Let's begin with an arginine. It sits on a loop of our target, the Activator of Hsp90 ATPase homologue 1/2-like C-terminal domain-containing protein from Oligohymenophorea, and like any arginine it combines a positive tip with a long, greasy stem. Facing it is a minibinder of 71 residues.

Here is the target: MSQSLKFSITFEVPAKVIYNALIDPQEIMKYTRCPCQVQPSVGGQYVILEGRIIGQFTELDSQKYIIKMNWKQADWPNDSNVEFTFIDRDDECEVIISQQNIPSKVNIEQLEKGWQAQIFNPMSTICGYPIEK

And here is the starting binder: MSRLERYFKEQKKVTREILEEAKKNGGATQMELFKKVEAEFIKRVPESDPDYDEQFISLVDAFFEVLRESQ

Predicted structure:
Amino acid sequence: MSQSLKFSITFEVPAKVIYNALIDPQEIMKYTRCPCQVQPSVGGQYVILEGRIIGQFTELDSQKYIIKMNWKQADWPNDSNVEFTFIDRDDECEVIISQQNIPSKVNIEQLEKGWQAQIFNPMSTICGYPIEK
Amino acid sequence: MSRLERYFKEQKKVTREILEEAKKNGGATQMELFKKVEAEFIKRVPESDPDYDEQFISLVDAFFEVLRESQ
């Protein structure tokens, strides 16, 4: 049986800043401190953290700030499906992460902590995009 | 001039030198170029440096700026 994960993070910057940080290889390299193989186009690769995360973009909407991708950790038996959507409030945004089809073996609490530790917290601490407590 | 501007200028200089050498040797992929740029960075900036994160940000920004200039 598959699992799902949904959570949100509020940043004190406009949605376009975080949208770009999620897809732009220059931004990704900064907050992951790793080279990456990211082509921000539908069908493009999303390979970060030295191949520990492997994905492919399935939708990119730069006007509505929607990102969809197939996404797995390297040792997962199948891809999950990740969607990023935004509530844009000009000087801040709420990023909503919805991940579906997660393998049943995966610890969901550890997966969410991984998103925070590897992606969103480093956006704040390294790139300077403040997270609202 | 801010610290970030100084880091940026320094990293651009190093990146241009590495890119020019790569061009003399038949070119290199973006990944190959960044690995060389990162190798030089690690020699100068240990992880214990209090400015490590700021210098690394400048490194990445400078790297992509030089690539855009050279297209």

That arginine is the target's R33. Just before it, a helix presents P25, Q26, M29 and K30, and just after it come P35, C36 and Q37. The binder meets this surface with its helices 2 and 3. We'll compare each mutant with the best sequence so far, which I'll call the working design. Every structure here is computed, as is every verdict on whether binding rises, falls or holds; nothing is measured.

## Mutant E38R

The binder's E38, on helix 2, has no lasting contact with the target. With E38R, the binder's predicted hold on the target tightens greatly. The new arginine hydrogen-bonds to the backbone of target R33 and forms a salt bridge with target E50. The binder's K35, Y52 and F63 also settle against the target, while its R68 loses a hydrogen bond to Q26. Reversing the charge probably turns repulsion near E50 into attraction. This becomes the working design.

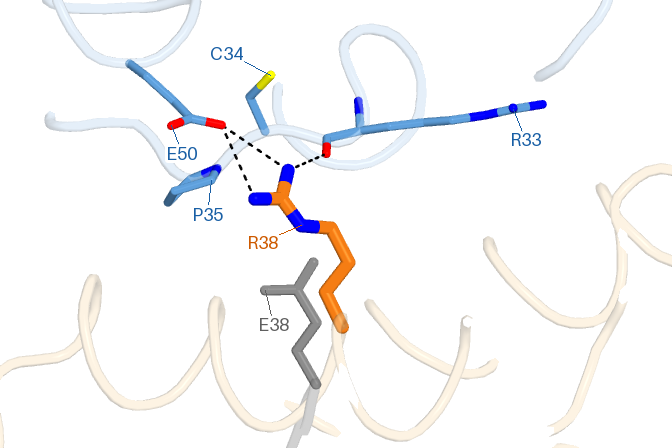
E38R beside target R33, C34, P35 and E50, with the old side chain gray, the new one orange and the target's residues blue. Only one of the repeated predictions is pictured each time, with dashes for its possible hydrogen bonds; some don't hold up in repeat predictions, and the text doesn't count them.

## Mutant R38K

Now R38K puts lysine in place of the arginine that reaches the target's R33 backbone and E50. When you make this swap, predicted affinity holds about level. Lysine keeps the backbone hydrogen bond but lacks the salt bridge, which suggests that a long, positive donor is enough without that particular pairing. We keep R38.

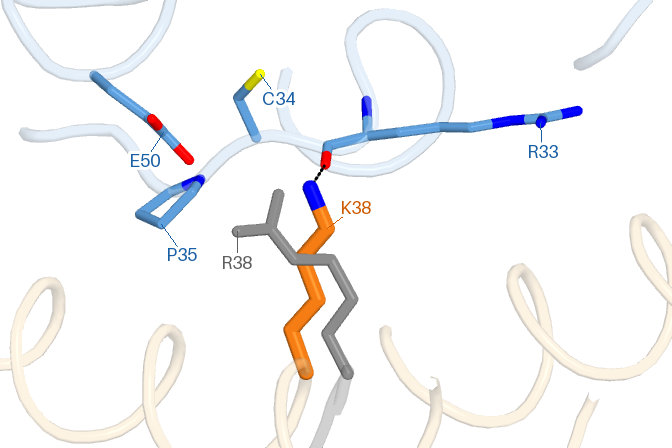
R38K with target R33, C34, P35 and E50.

## Mutant V60F

Over on helix 3, the binder's V60 nestles among target Q26, M29 and K30. Carrying V60F, the binder is predicted to bind far worse than the working design. No reliable bound arrangement emerges, so we have no new contacts to read. My inference is that a phenyl ring is too large for the space valine fills. V60 stays.

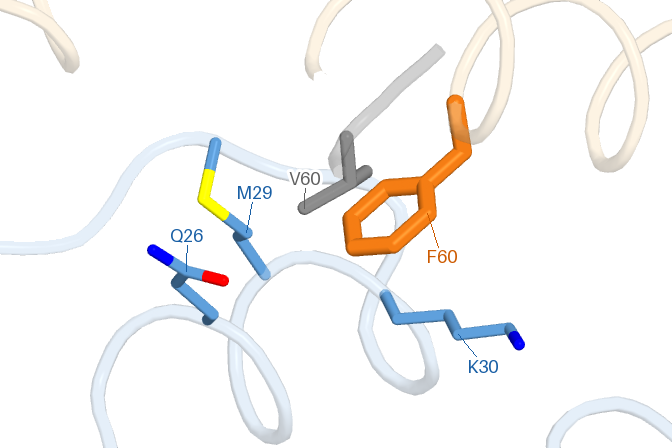
V60F with target Q26, M29 and K30.

## Mutant R38N

Back on helix 2, R38N replaces the partner of the target's R33 backbone and E50 with a short, neutral amide. The computed outcome is a large loss of binding. Asparagine makes no steady contact, and the packing by binder K35, Y52 and F63 disappears. Set beside glutamate, lysine and arginine, it suggests that this position needs reach together with positive charge. We stay with arginine.

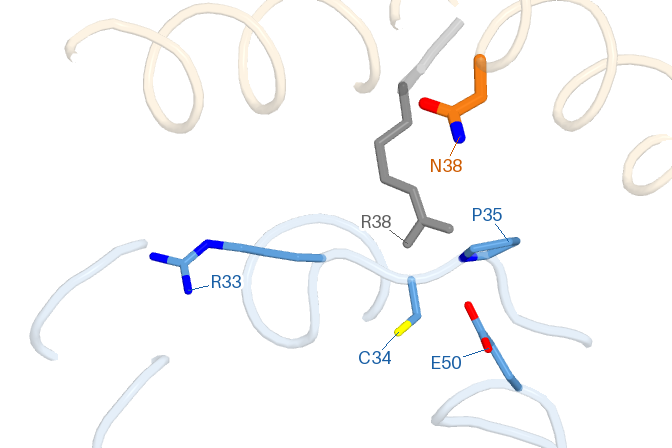
R38N with target R33, C34, P35 and E50.

## Mutant F64D

The binder's F64, on helix 3, lays its ring against target Q26 and M29. With F64D, the modelled hold loosens drastically, and the binder can't be placed on the target with confidence. Aspartate removes a broad nonpolar surface and brings a charge that is probably costly to bury beside methionine. The mutation is dropped.

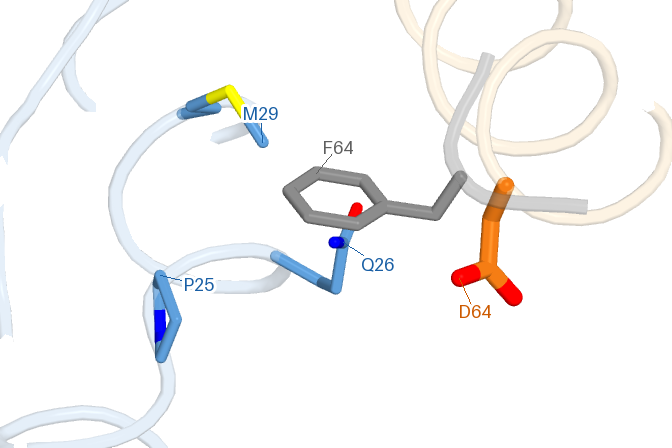
F64D with target P25, Q26 and M29.

## Mutant V60Q

One helical turn away, V60Q exchanges the valine touching target Q26, M29 and K30 for a flexible amide. When you put it into the binder, predicted affinity falls steeply. There is no trustworthy complex to inspect. Glutamine and phenylalanine differ in polarity but are both larger than valine, so limited room is the simplest explanation for the pair. We keep V60.

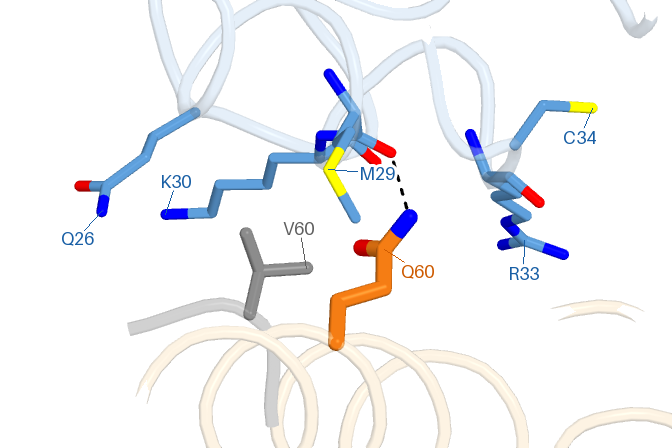
V60Q with target Q26, M29, K30, R33 and C34.

## Mutant D53Q

At the start of helix 3, the binder's D53 forms a salt bridge with target R33. Carrying D53Q, the binder is expected to bind much like the working design. Glutamine hydrogen-bonds to R33, reaches the backbone of target T125 and rests against I126. These contacts plausibly make up for the lost charge pair. With no clear gain, D53 remains.

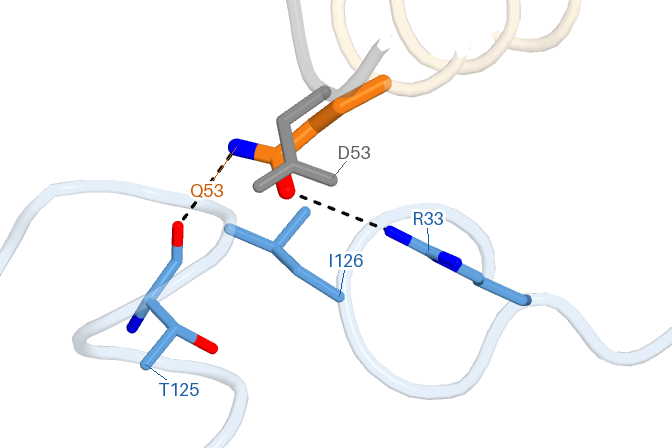
D53Q with target R33, T125 and I126.

## Mutant D61H

Further along helix 3, the binder's D61 hydrogen-bonds to target Q26 and makes a salt bridge with K30. The predicted outcome of D61H is a loss of binding. Histidine leans on Q26 and hydrogen-bonds to K30, so it keeps the same neighbours. A largely neutral ring is probably a poorer partner for that lysine than a carboxylate is. We retain D61.

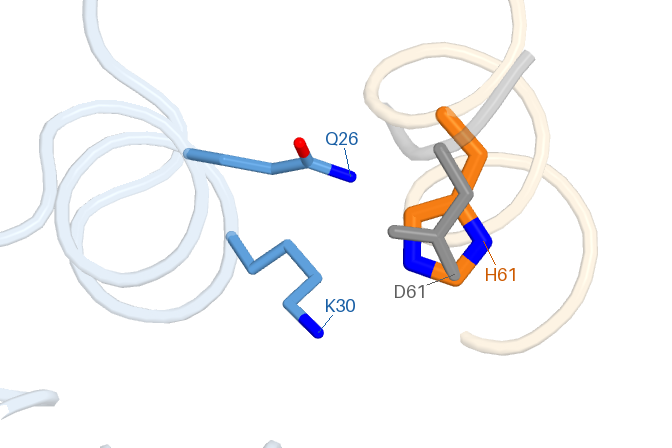
D61H with target Q26 and K30.

## Mutant F64Q

We return to the binder's ring against target Q26 and M29, and this time the replacement is polar but uncharged. With F64Q, the predicted hold loosens sharply, and no convincing bound structure appears. So the aspartate result probably involves more than charge: both mutations take away the large hydrophobic face. F64 stays.

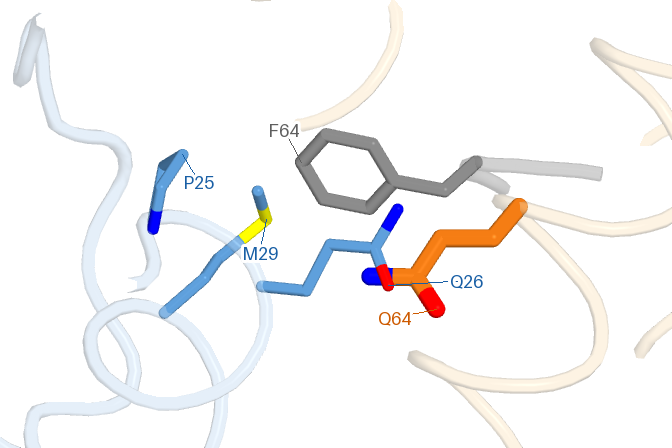
F64Q with target P25, Q26 and M29.

## Mutant D61N

D61N keeps the shape of the aspartate that engages target Q26 and K30, while making it neutral. When you put it into the binder, computed affinity falls. Asparagine hydrogen-bonds to both residues, but the salt bridge is gone. This is a cleaner comparison than histidine gives us, and it points to the negative charge itself as useful. We keep aspartate.

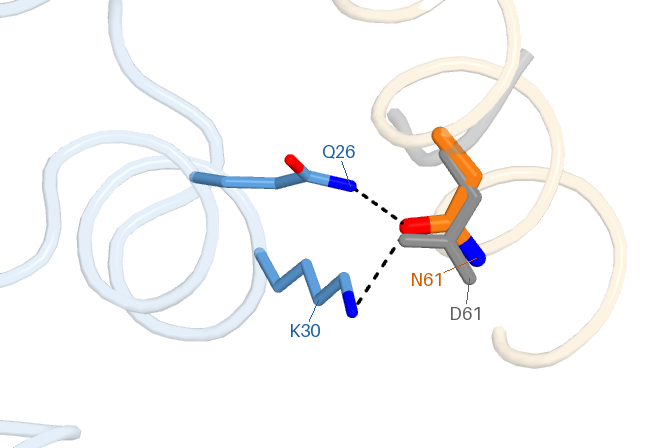
D61N with target Q26 and K30.

## Mutant E47Q

The binder's E47 lies in the loop between helices 2 and 3, without a stable contact on the target. Carrying E47Q, the binder is predicted to bind about as well as the working design. Glutamine finds no partner either, so this charge seems to matter little. E47 is left as it is.

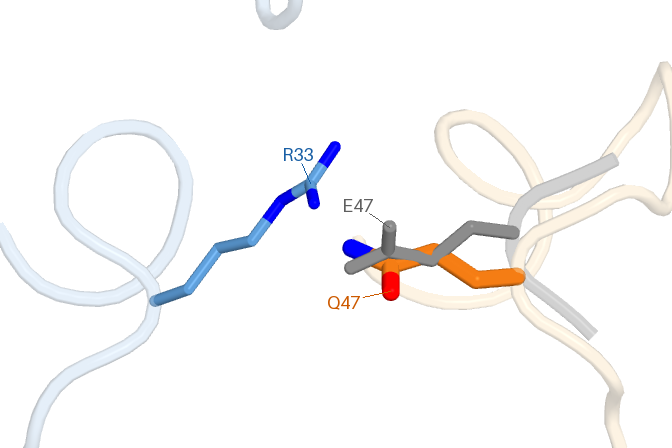
E47Q with target R33.

## Mutant P50L

In the same binder loop, P50 also makes no steady contact. The outcome of P50L is a predicted gain in binding. Leucine itself doesn't engage the target, but things shift elsewhere. The backbones of binder Q30 and M31 hydrogen-bond to target Q37, and M31 moves its packing from Q37 to C36. Binder R38, meanwhile, loses its links to the R33 backbone and E50.

These mixed changes don't clearly explain the gain. Proline restricts the backbone, so removing it may let the loop, and with it the binder, settle differently. P50L joins E38R in the working design.

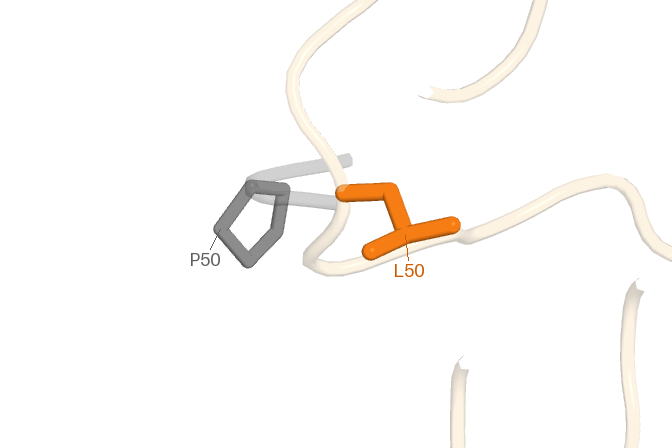
P50L, with the old binder laid onto the new pose and no target residue near enough to draw.

## Mutant F64L

In this working design, the binder's F64 touches target P25, Q26 and M29. With F64L, which trades one hydrophobic side chain for another, the modelled hold loosens greatly. The binder's position on the target becomes uncertain. Taken with aspartate and glutamine, leucine suggests that being nonpolar isn't sufficient, and that the ring's size or flatness matters. We keep phenylalanine.

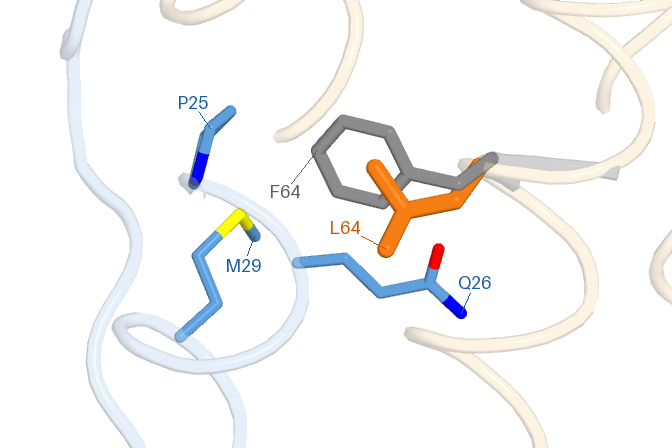
F64L laid onto the earlier design's pose, with target P25, Q26 and M29.

## Mutant F34Y

On helix 2, the binder's F34 sits against target M29 and P35. When you put in F34Y, adding a hydroxyl to the ring, predicted affinity falls a long way. We get no dependable complex, so the cause is a guess: the hydroxyl may crowd a snug spot, or be buried without a hydrogen-bond partner. F34 remains.

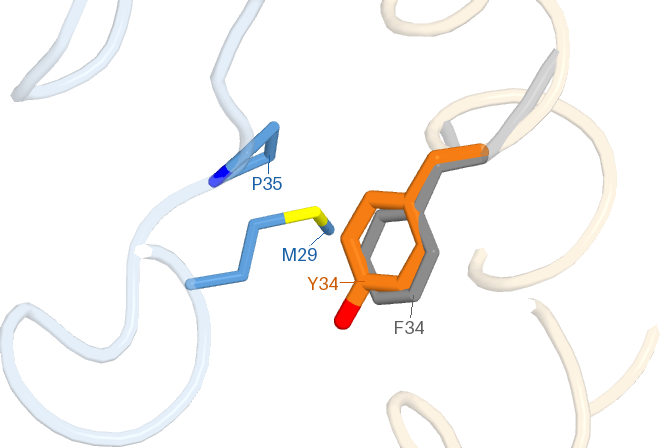
F34Y laid onto the earlier design's pose, with target M29 and P35.

## Mutant Y52D

The binder's Y52, in the loop just before helix 3, has no persistent target contact in the current working design. Carrying Y52D, the binder is predicted to bind better. Aspartate only grazes target R33, but the backbone of binder L50 now hydrogen-bonds to that arginine. Binder D53 and F56 give up their packing against R33 and C34, respectively. Extra negative charge may help draw the loop and R33 together, though so faint a direct contact leaves that uncertain. We carry Y52D forward.

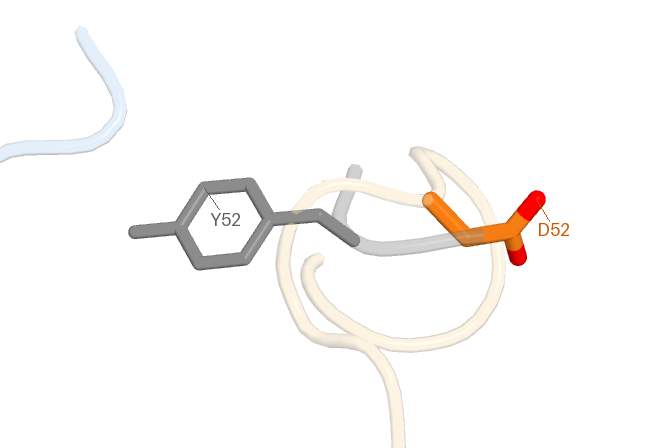
Y52D, with the old binder laid onto the new pose and no target residue near enough to draw.

## Mutant L50I

The binder's L50 now meets target R33 through a backbone hydrogen bond. The computed outcome of L50I is no real change in binding. Isoleucine makes the same bond, as you might expect when the contact belongs to the main chain and only the side chain's branching differs. We keep L50.

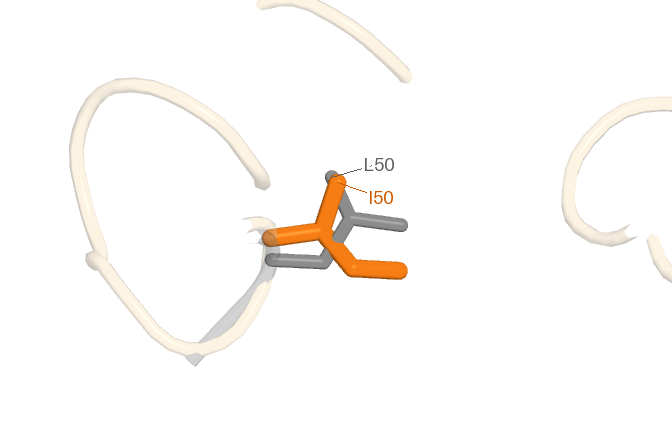
L50I, with no target residue near enough to draw.

## The design and its target

The best design of the series is E38R+P50L+Y52D, which is predicted to bind far better than the start.

Here is its sequence: MSRLERYFKEQKKVTREILEEAKKNGGATQMELFKKVRAEFIKRVPESDLDDDEQFISLVDAFFEVLRESQ

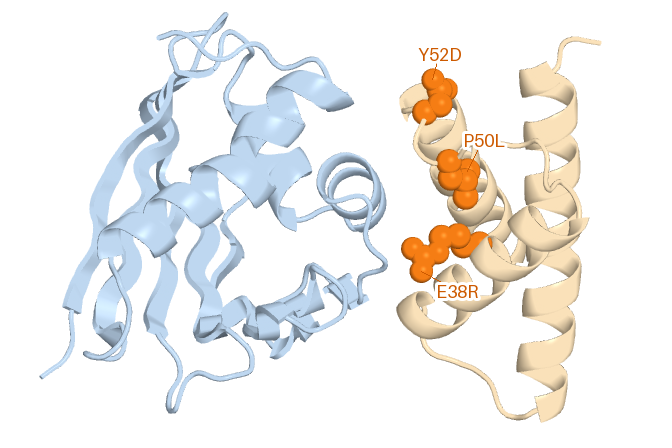
The whole final complex, with the target pale blue, the binder pale orange and the side chains that differ from the start as orange spheres.

So what does this target want? The predictions favor a closely fitted hydrophobic core around its M29. The binder supplies that with phenylalanine at 34, which also covers target P35, a small valine at 60, and phenylalanine at 64, which extends to target P25 and Q26. They argue strongly against a hydroxyl on ring 34, larger side chains at 60, and replacing ring 64, even with leucine.

Around that core, the predictions favor complementary charges: a long, positive arginine or lysine at binder position 38, near the target's R33 backbone and E50, and aspartate at 61, facing target K30 and Q26. Avoid a short amide or an acid at 38, and avoid neutralizing 61.

And that brings us back to the target's R33. In these models it accepts either aspartate or glutamine at binder position 53, and the neighbouring binder loop does best with aspartate in place of tyrosine at 52, and leucine or isoleucine in place of proline at 50.